A tyrosine sits on a strand of our target, with a phenylalanine, a glutamine and a pair of oppositely charged side chains sharing the surface around it. The protein is an AprI/Inh family metalloprotease inhibitor from Brevundimonas, and its partner is a 68-residue minibinder. Every structure and every outcome here comes from computation, and none has been measured in an experiment.

Here is the target sequence: MSNVPSSAAQDPGPLGPDTVNGFWALQASDRPDQTGCRIALQKIGQDGVYGVYLEGCEGTILARATGWRVMDDAVALLDAGGEPILRFRRAGPDLLEANTGGVTYRLEPAAMM

And here is the starting binder: NNHLPLPVYKEMFRELKRTLEILEELAKKNPGDEKIMAAVYETANATSKIAFEAIREMEEVRAELAAQ

Predicted starting complex, target first:
Amino acid sequence: MSNVPSSAAQDPGPLGPDTVNGFWALQASDRPDQTGCRIALQKIGQDGVYGVYLEGCEGTILARATGWRVMDDAVALLDAGGEPILRFRRAGPDLLEANTGGVTYRLEPAAMM
Amino acid sequence: NNHLPLPVYKEMFRELKRTLEILEELAKKNPGDEKIMAAVYETANATSKIAFEAIREMEEVRAELAAQ
């Protein structure tokens, strides 16, 4: 049973490789050390664990990410041991958010390809 | 790298996506072949890299136009 969209014309559908794959830019309020990082959430994977590709993410909260999966209605970024680093929840049609350590981290579309 | 024109990056992206589709199909026909799966992952990463290079080039072009 697919999820019913919660908003009108721009719902992308339920979280999954078909709806969140793409090219994202990391943003964080008042954290310039976290800017300039881009992450590709890939559709390619095995056993529900999908790939990532990082650019400019050294020293950011995303630096150790090696994959992602859907976990409890969130995009969970995983380290090399398969443990969740951070969970991003949908906060809008083109927006994923995570809150940890008093910081709000956002993934916004990097650009249209 | 050398600021290739944006249409060239877009063509490279399209070609890499096509190659990835071919490799994915080959992987289905050869389950358990680790060399084929490695090629799938390497091609997916190359595709992502070219996408980010295109994004960077697009931002540079926009900045140049805004300065005019």
């Amino acid at each position: 049973m697919s999820n019913v969209p919660s908003s009108a014309a721009q719902d992308p559908g339920p979280l999954g490789p078909d709806t969140v794959n793409g090219f994202w830019a990391l943003q964080a309020s008042d954290r310039p050390d976290q800017t300039g990082c881009r992450i590709a959430l890939q559709k390619i994977g095995q056993d529900g664990v999908y790939g990532v590709y990082l650019e400019g993410c050294e020293g950011t909260i995303l630096a150790r990410a090696t994959g992602w999966r859907v976990m409890d209605d969130a995009v969970a970024l995983l380290d090399a041991g398969g443990e969740p680093i951070l969970r991003f929840r949908r906060a809008g049609p083109d927006l994923l958010e995570a809150n940890t350590g008093g910081v709000t981290y956002r993934l916004e579309p990097a650009a249209m390809m | 790298n050398n600021h290739l024109p944006l249409p060239v990056y877009k063509e490279m992206f399209r070609e890499l996506k096509r190659t990835l589709e071919i490799l994915e199909e080959l992987a289905k026909k050869n389950p358990g072949d680790e060399k084929i799966m490695a090629a799938v992952y390497e091609t997916a990463n190359a595709t992502s890299k070219i996408a980010f290079e295109a994004i960077r080039e697009m931002e540079e072009v926009r900045a140049e136009l805004a300065a005019q």

The binder presents two helices. On the second, Phe52 lies among the target's Phe23, Arg38, Ile39, Ala40, Glu55 and that tyrosine, Tyr53. The binder's Asn45 and Ser48 hydrogen-bond to target Gln42, while its Arg56 and Glu59 form salt bridges with target Glu55 and Arg38, respectively. The first helix touches the target's Phe23, Ile44 and Met113. Each mutant is made from the best design so far and compared with it.

We begin with glutamate in place of Lys17. Relative to the starting design, this mutant is predicted to bind about the same. Neither side chain makes a lasting contact with the target from this spot on the first helix, which may be why reversing the charge matters so little. We keep the starting design.

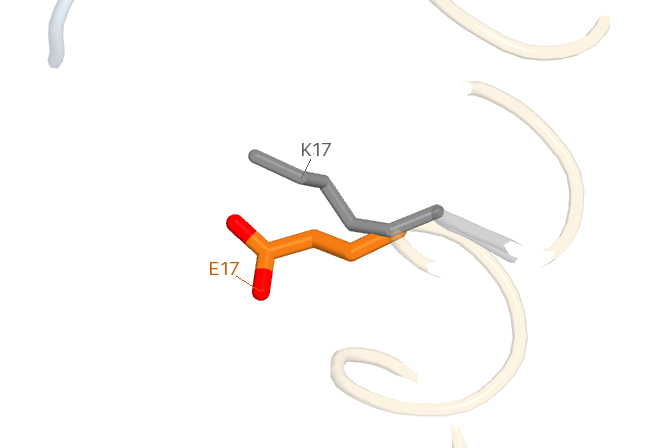
Glutamate in place of binder Lys17, with the old side chain gray and the new one orange; target residues, blue in these close-ups, are too distant to appear here. Throughout, dashed lines are the polar contacts of just the one model drawn; the discussion ignores those that don't recur across predictions.

Isoleucine in place of Phe52 is predicted to be unfavorable for binding. It still reaches the target's Arg38, Tyr53 and Glu55, but lets go of Phe23, Ile39 and Ala40. The binder's Ile55 picks up target Phe23, apparently without making up the difference. A short, branched side chain seems unable to cover the surface that the flat ring does, and phenylalanine stays.

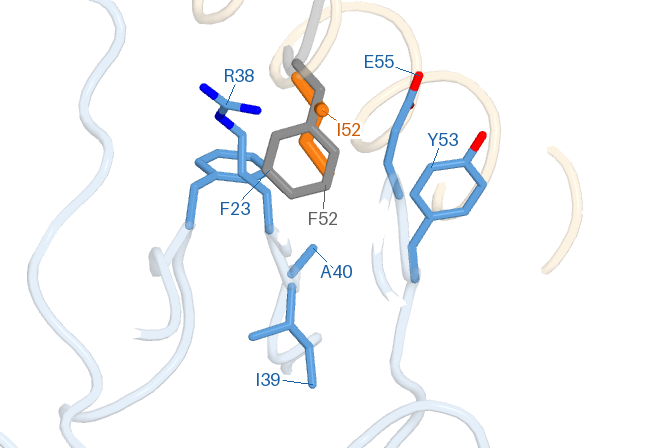
Isoleucine in place of binder Phe52, among target Phe23, Arg38, Ile39, Ala40, Tyr53 and Glu55.

Now take valine in place of Ser48 together with tyrosine in place of Phe52. In the modelled complex, this is a strongly affinity-reducing change. The binder can no longer be placed reliably, so we have no new contacts to read. Valine lacks the hydroxyl that bonded to target Gln42, and tyrosine adds a hydroxyl to a closely surrounded ring. Either could be responsible, and neither is kept.

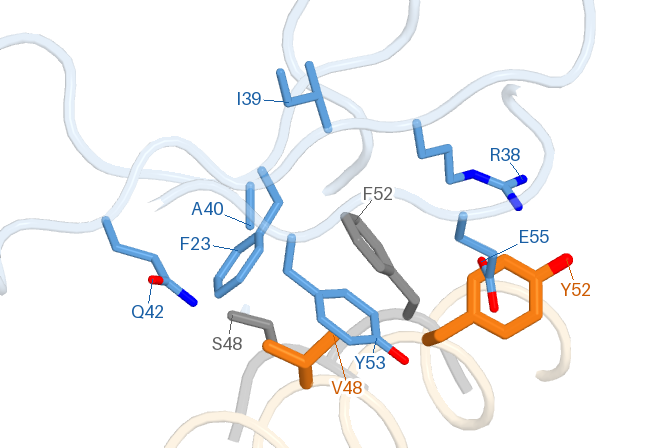
Valine in place of binder Ser48 and tyrosine in place of Phe52, laid onto the earlier pose near target Phe23, Gln42 and Tyr53.

With glutamine in place of Tyr41 and tyrosine in place of Asn45, we have what is expected to be a much worse binder. Tyr41 lay against the target's Ile44, while glutamine finds no steady partner. At binder position 45, the new ring still touches target Tyr53, but the hydrogen bond to Gln42 is gone. The losses come together, so this mutant cannot tell us which costs more.

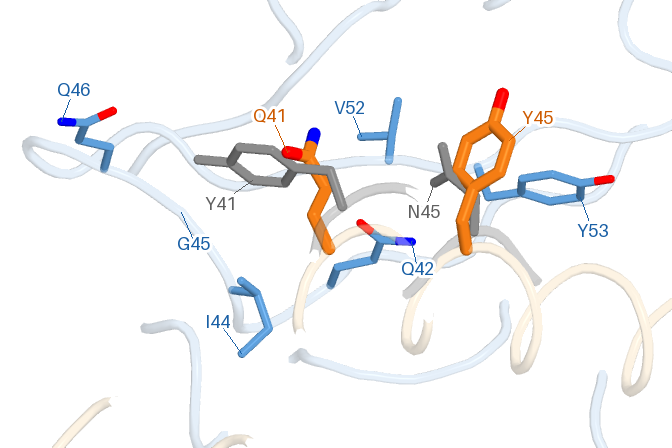
Glutamine in place of binder Tyr41 and tyrosine in place of Asn45, beside target Gln42, Ile44 and Tyr53.

Relative to the best design so far, the mutant with asparagine in place of Tyr41 is computed to bind about the same. The small amide only grazes target Ile44, so the ring's packing looks dispensable. That points toward position 45 as the trouble in the previous mutant, although asparagine is an imperfect stand-in for glutamine. We are still working from the starting design.

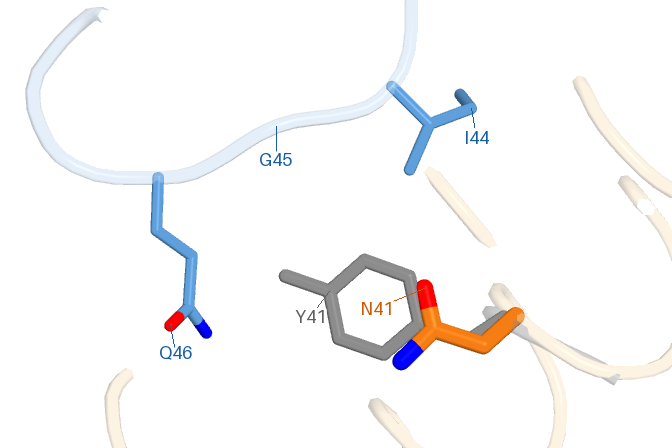
Asparagine in place of binder Tyr41, with target Ile44, Gly45 and Gln46.

Methionine in place of Ala51 is predicted to be highly favorable for binding. Alanine, on the second helix, touched the target's Phe23 and Met113; methionine concentrates on Phe23. A long, flexible, nonpolar side chain can mold itself to an aromatic ring, which plausibly explains the gain. The first helix adjusts too: binder Leu20 takes over from Phe13 against target Phe23, binder Leu23 meets target Ile44, and binder Glu24 moves from Ile44 to the target's Lys43. We carry Met51 forward.

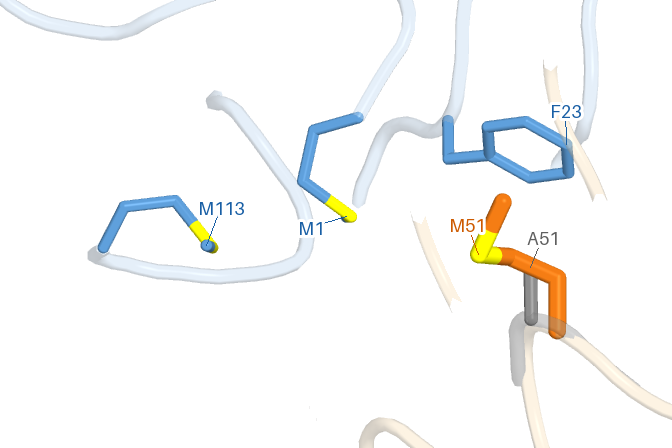
Methionine in place of binder Ala51, with target Met1, Phe23 and Met113.

For the binder on its target, asparagine in place of Lys49 is computed to reduce affinity sharply. Lysine rested against target Tyr53. Asparagine also touches that ring and even adds a hydrogen bond, so the local contacts do not readily explain the drop. Perhaps lysine's length or charge matters, and the first helix also loses the contacts it had just gained. Lys49 stays.

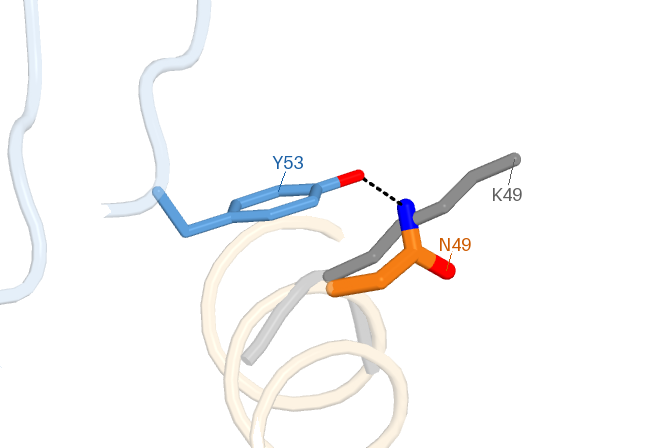
Asparagine in place of binder Lys49, next to target Tyr53.

Valine in place of Ser48, this time with serine in place of Glu59, is expected to make a worse binder. Valine lies against the target's Phe23 and Tyr53 but cannot hydrogen-bond to Gln42, and serine gives up the salt bridge to target Arg38. The added nonpolar contact seems a poor exchange for those polar interactions, though we cannot divide the cost between the edits.

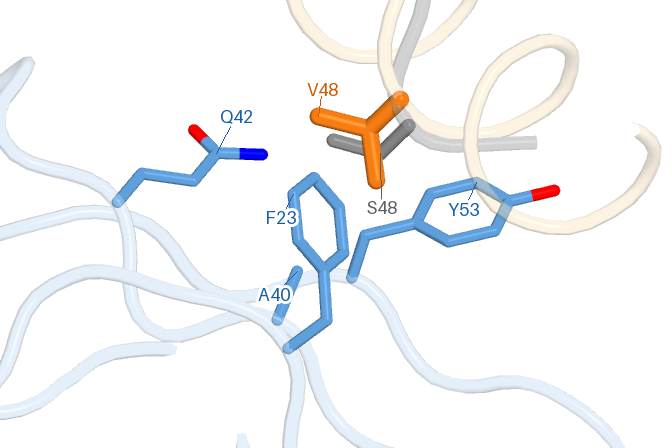
Valine in place of binder Ser48, with target Phe23, Ala40, Gln42 and Tyr53.

Compared with the best design so far, the mutant with leucine in place of Lys10 is predicted to bind less well. In the Met51 design, this first-helix lysine reaches Met113 at the target's C-terminus. Leucine holds no lasting contact there, and the helix returns to its earlier contacts with target Phe23 and Ile44. Losing hold of the target's tail is a reasonable explanation, and we retain the lysine.

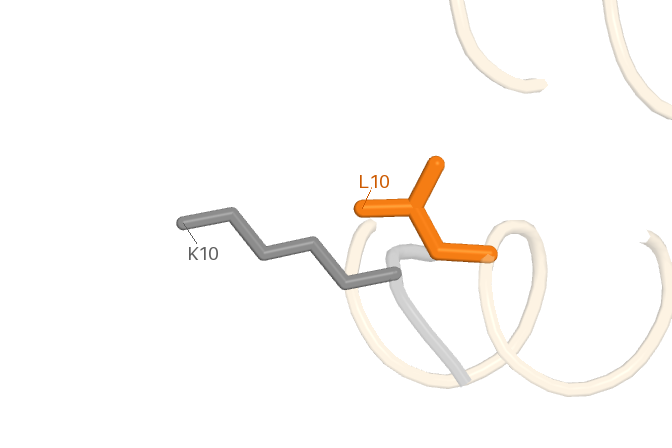
Leucine in place of binder Lys10, with the old binder laid onto the new pose and no target residue near enough to draw.

Tryptophan in place of Phe13 is expected to be very unfavorable for binding. Phenylalanine sat against target Met113, whereas tryptophan loses that contact and merely brushes target Phe23. The binder's Met58 now reaches Met113, but its Leu20 and Leu23 lose their packing. The larger ring may keep the first helix from seating as before.

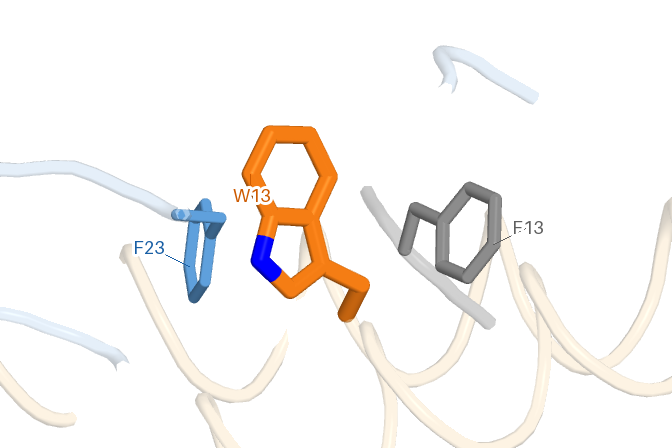
Tryptophan in place of binder Phe13 near target Phe23, with the old binder laid onto the new pose.

Next we have glutamate in place of Lys17 again, joined by isoleucine in place of Ala54. In the complex, the pair is predicted to be an affinity-enhancing change. Neither position has a steady target contact before or after. The gains appear elsewhere, as binder Phe13 and Ile55 settle against target Phe23, and binder Met58 against target Met113. The effect therefore looks indirect, perhaps through the way the helices pack. Glu17 alone made little difference in the starting design, but Ile54 is never tried alone, so the credit stays with the pair. Both join Met51 in the best design so far.

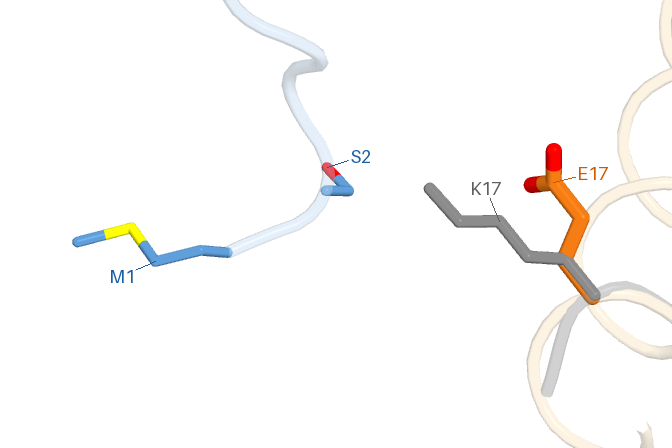
Glutamate in place of binder Lys17, with target Met1 and Ser2.

Put aspartate in place of Ser48 and the predicted result is a much worse binder. Like serine, it bonds to target Gln42 and touches Phe23 and Tyr53, and it reaches Ala40 as well. But pressing a charge against nonpolar side chains means stripping away its water, a likely penalty here. The binder's Lys10 and Phe13 also come away from the target. We keep the serine.

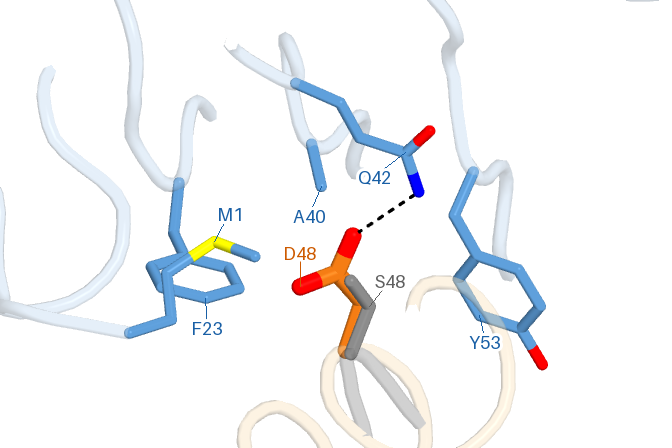
Aspartate in place of binder Ser48, among target Phe23, Ala40, Gln42 and Tyr53.

Relative to the best design so far, a mutant with serine in place of Arg14 and aspartate in place of Asn45 is expected to bind far worse. Position 14 has no steady contact either way, and aspartate preserves asparagine's contacts with target Gln42 and Tyr53, so the edited sites offer no clear explanation. Both edits make the binder more negative, and its Lys10 and Phe13 again disengage, but the cause remains uncertain.

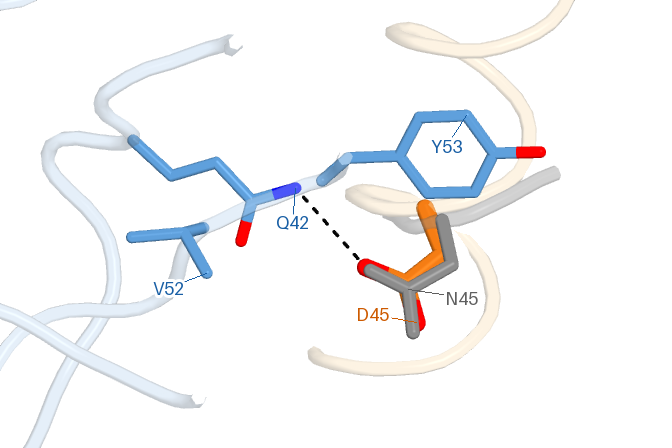
Aspartate in place of binder Asn45, with target Gln42, Val52 and Tyr53.

Arginine in place of Glu59 is modelled as unfavorable for binding. Glutamate paired with the target's Arg38; arginine brings a like charge to that neighborhood and only skims target Ala110 and Met113. Binder Lys10 and Phe13 lose their contacts here too. The broken salt bridge is a likely contributor, consistent with the earlier mutant that carried serine at this position.

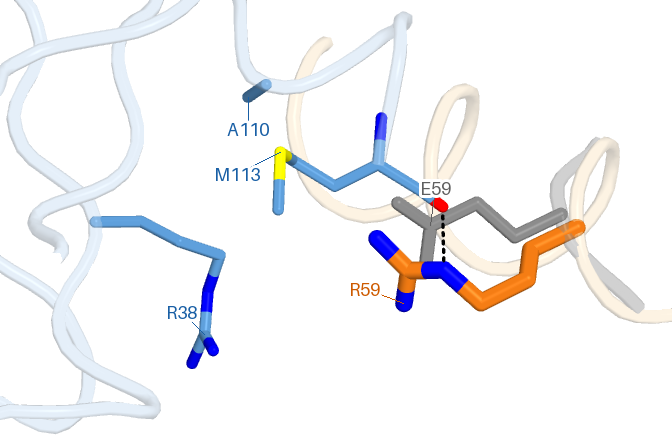
Arginine in place of binder Glu59, with target Arg38, Ala110 and Met113.

For the bound complex, histidine in place of Asn45 with methionine in place of Lys49 is predicted to lower affinity greatly. Both new side chains still lie against target Tyr53, but histidine does not reproduce the hydrogen bond to Gln42, and binder Lys10 and Phe13 leave target Met113. We cannot separate the edits, but simply touching the tyrosine appears to be insufficient.

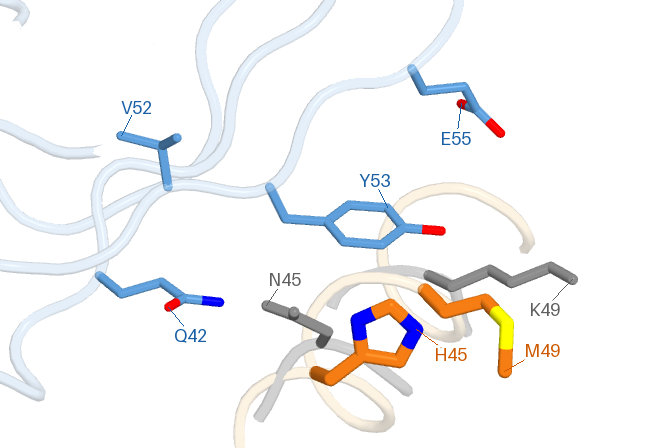
Histidine in place of binder Asn45 and methionine in place of Lys49, with target Gln42, Val52, Tyr53 and Glu55.

Isoleucine in place of Lys10 is computed to be a roughly neutral change. By now the lysine both rests on target Met113 and hydrogen-bonds to its backbone. Isoleucine gives up the bond but preserves the packing, which leucine lost in an earlier design. That suggests the packing is what counts here. With nothing gained, we keep Lys10.

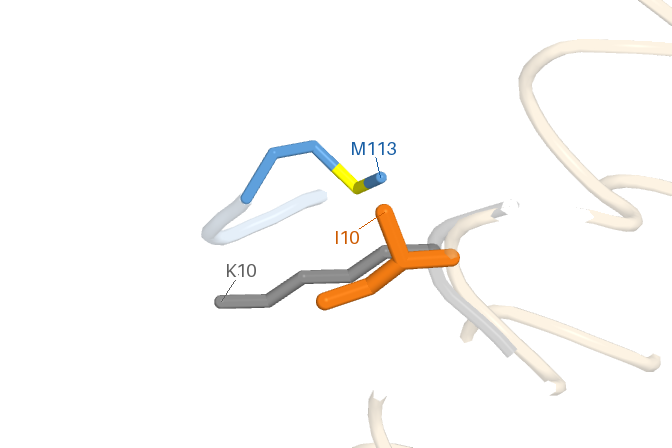
Isoleucine in place of binder Lys10, beside target Met113.

Against the best design so far, the mutant with isoleucine in place of Ala27 plus serine in place of Gly32 is expected to bind about the same. Alanine only grazed the target loop from Ile44 to Gln46, and isoleucine makes fuller contact with Gln46. In the binder's own loop, the backbone hydrogen bond to that glutamine passes from Gly32 to Pro31, while binder Met37 loses touch with it. These exchanges seem to cancel, and neither edit is carried forward.

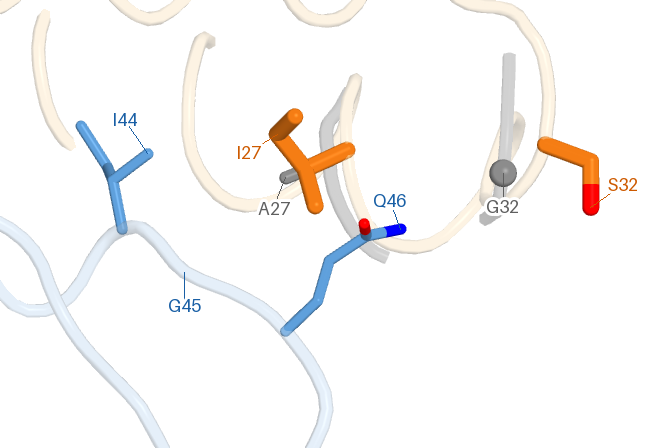
Isoleucine in place of binder Ala27 and serine in place of Gly32, with target Ile44, Gly45 and Gln46.

Glutamine in place of Glu24 together with lysine in place of Phe52 is predicted to be strongly unfavorable for binding. No dependable bound arrangement emerges. Glu24 had a salt bridge to target Lys43, although it also sat near the like charge of target Asp18. Putting a charged lysine where the ring met target Phe23 and Ile39 looks costly, but the edit at position 24 may contribute as well.

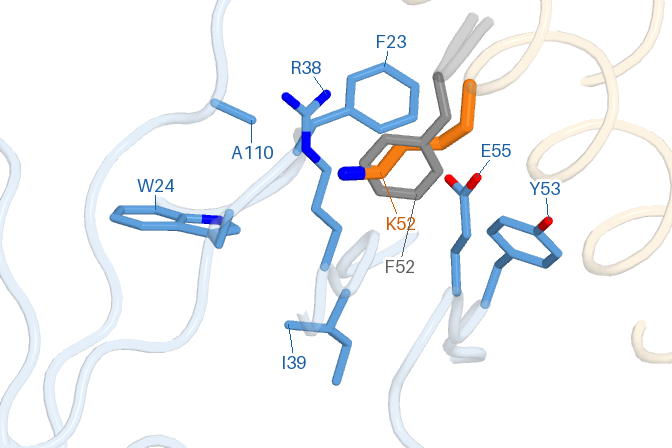
Lysine in place of binder Phe52, with target Phe23, Arg38, Ile39, Tyr53 and Glu55.

In complex with the target, the mutant with aspartate in place of Glu24 and tryptophan in place of Phe52 has reduced predicted affinity. Tryptophan retains most of phenylalanine's neighbors, trading target Ala40 for Ala110, which binder Ile55 no longer touches. Aspartate contacts target Lys43 and Ile44, while the salt bridge to Lys43 passes to binder Glu21. The bigger ring or the shorter acid may fit less well, and neither is kept.

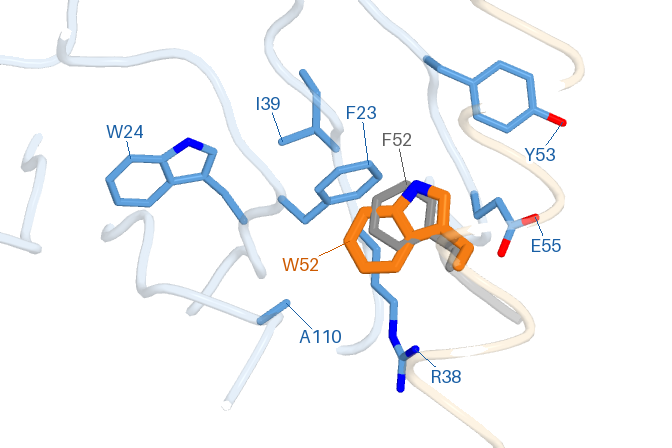
Tryptophan in place of binder Phe52, with target Phe23, Arg38, Tyr53, Glu55 and Ala110.

The best design overall therefore has glutamate in place of Lys17, methionine in place of Ala51 and isoleucine in place of Ala54. Its interface is modelled with confidence, and it is predicted to bind far better than the start.

Here is its sequence: NNHLPLPVYKEMFRELERTLEILEELAKKNPGDEKIMAAVYETANATSKIMFEIIREMEEVRAELAAQ

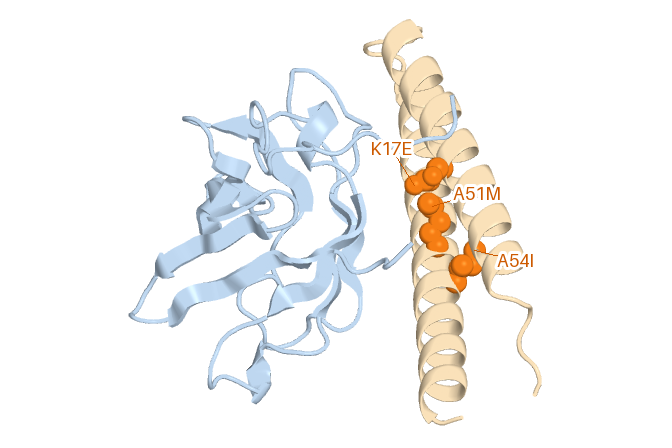
The whole final complex, with the target pale blue, the binder pale orange and the side chains that differ from the start as orange spheres.

So what does this target want from a binder? The predictions favor nonpolar cover for its Phe23, supplied by methionine at binder position 51 alongside Phe13 and Ile55, and a phenylalanine at position 52 lying across the target's strands. Beside that patch, they favor small, neutral hydrogen-bonding side chains, Asn45 and Ser48, facing target Gln42, with binder Lys49 along target Tyr53. Toward the edges, they favor an acid at position 59 opposite target Arg38 and a side chain at position 10 that stays against target Met113. Binder positions 17, 27, 32 and 41 look more forgiving, and the paired edits at 17 and 54 suggest that residues without steady target contacts can still help.

The predictions argue against a charge at binder position 48, a positive residue at 59, a bulkier ring at 13 and asparagine at 49. Every mutant that replaces Asn45 or Phe52 also fares worse, though most carry a second edit. An extra contact does not by itself make a better predicted binder here: the favored design keeps its polar partners matched while both helices stay seated around the target's Phe23 and Met113.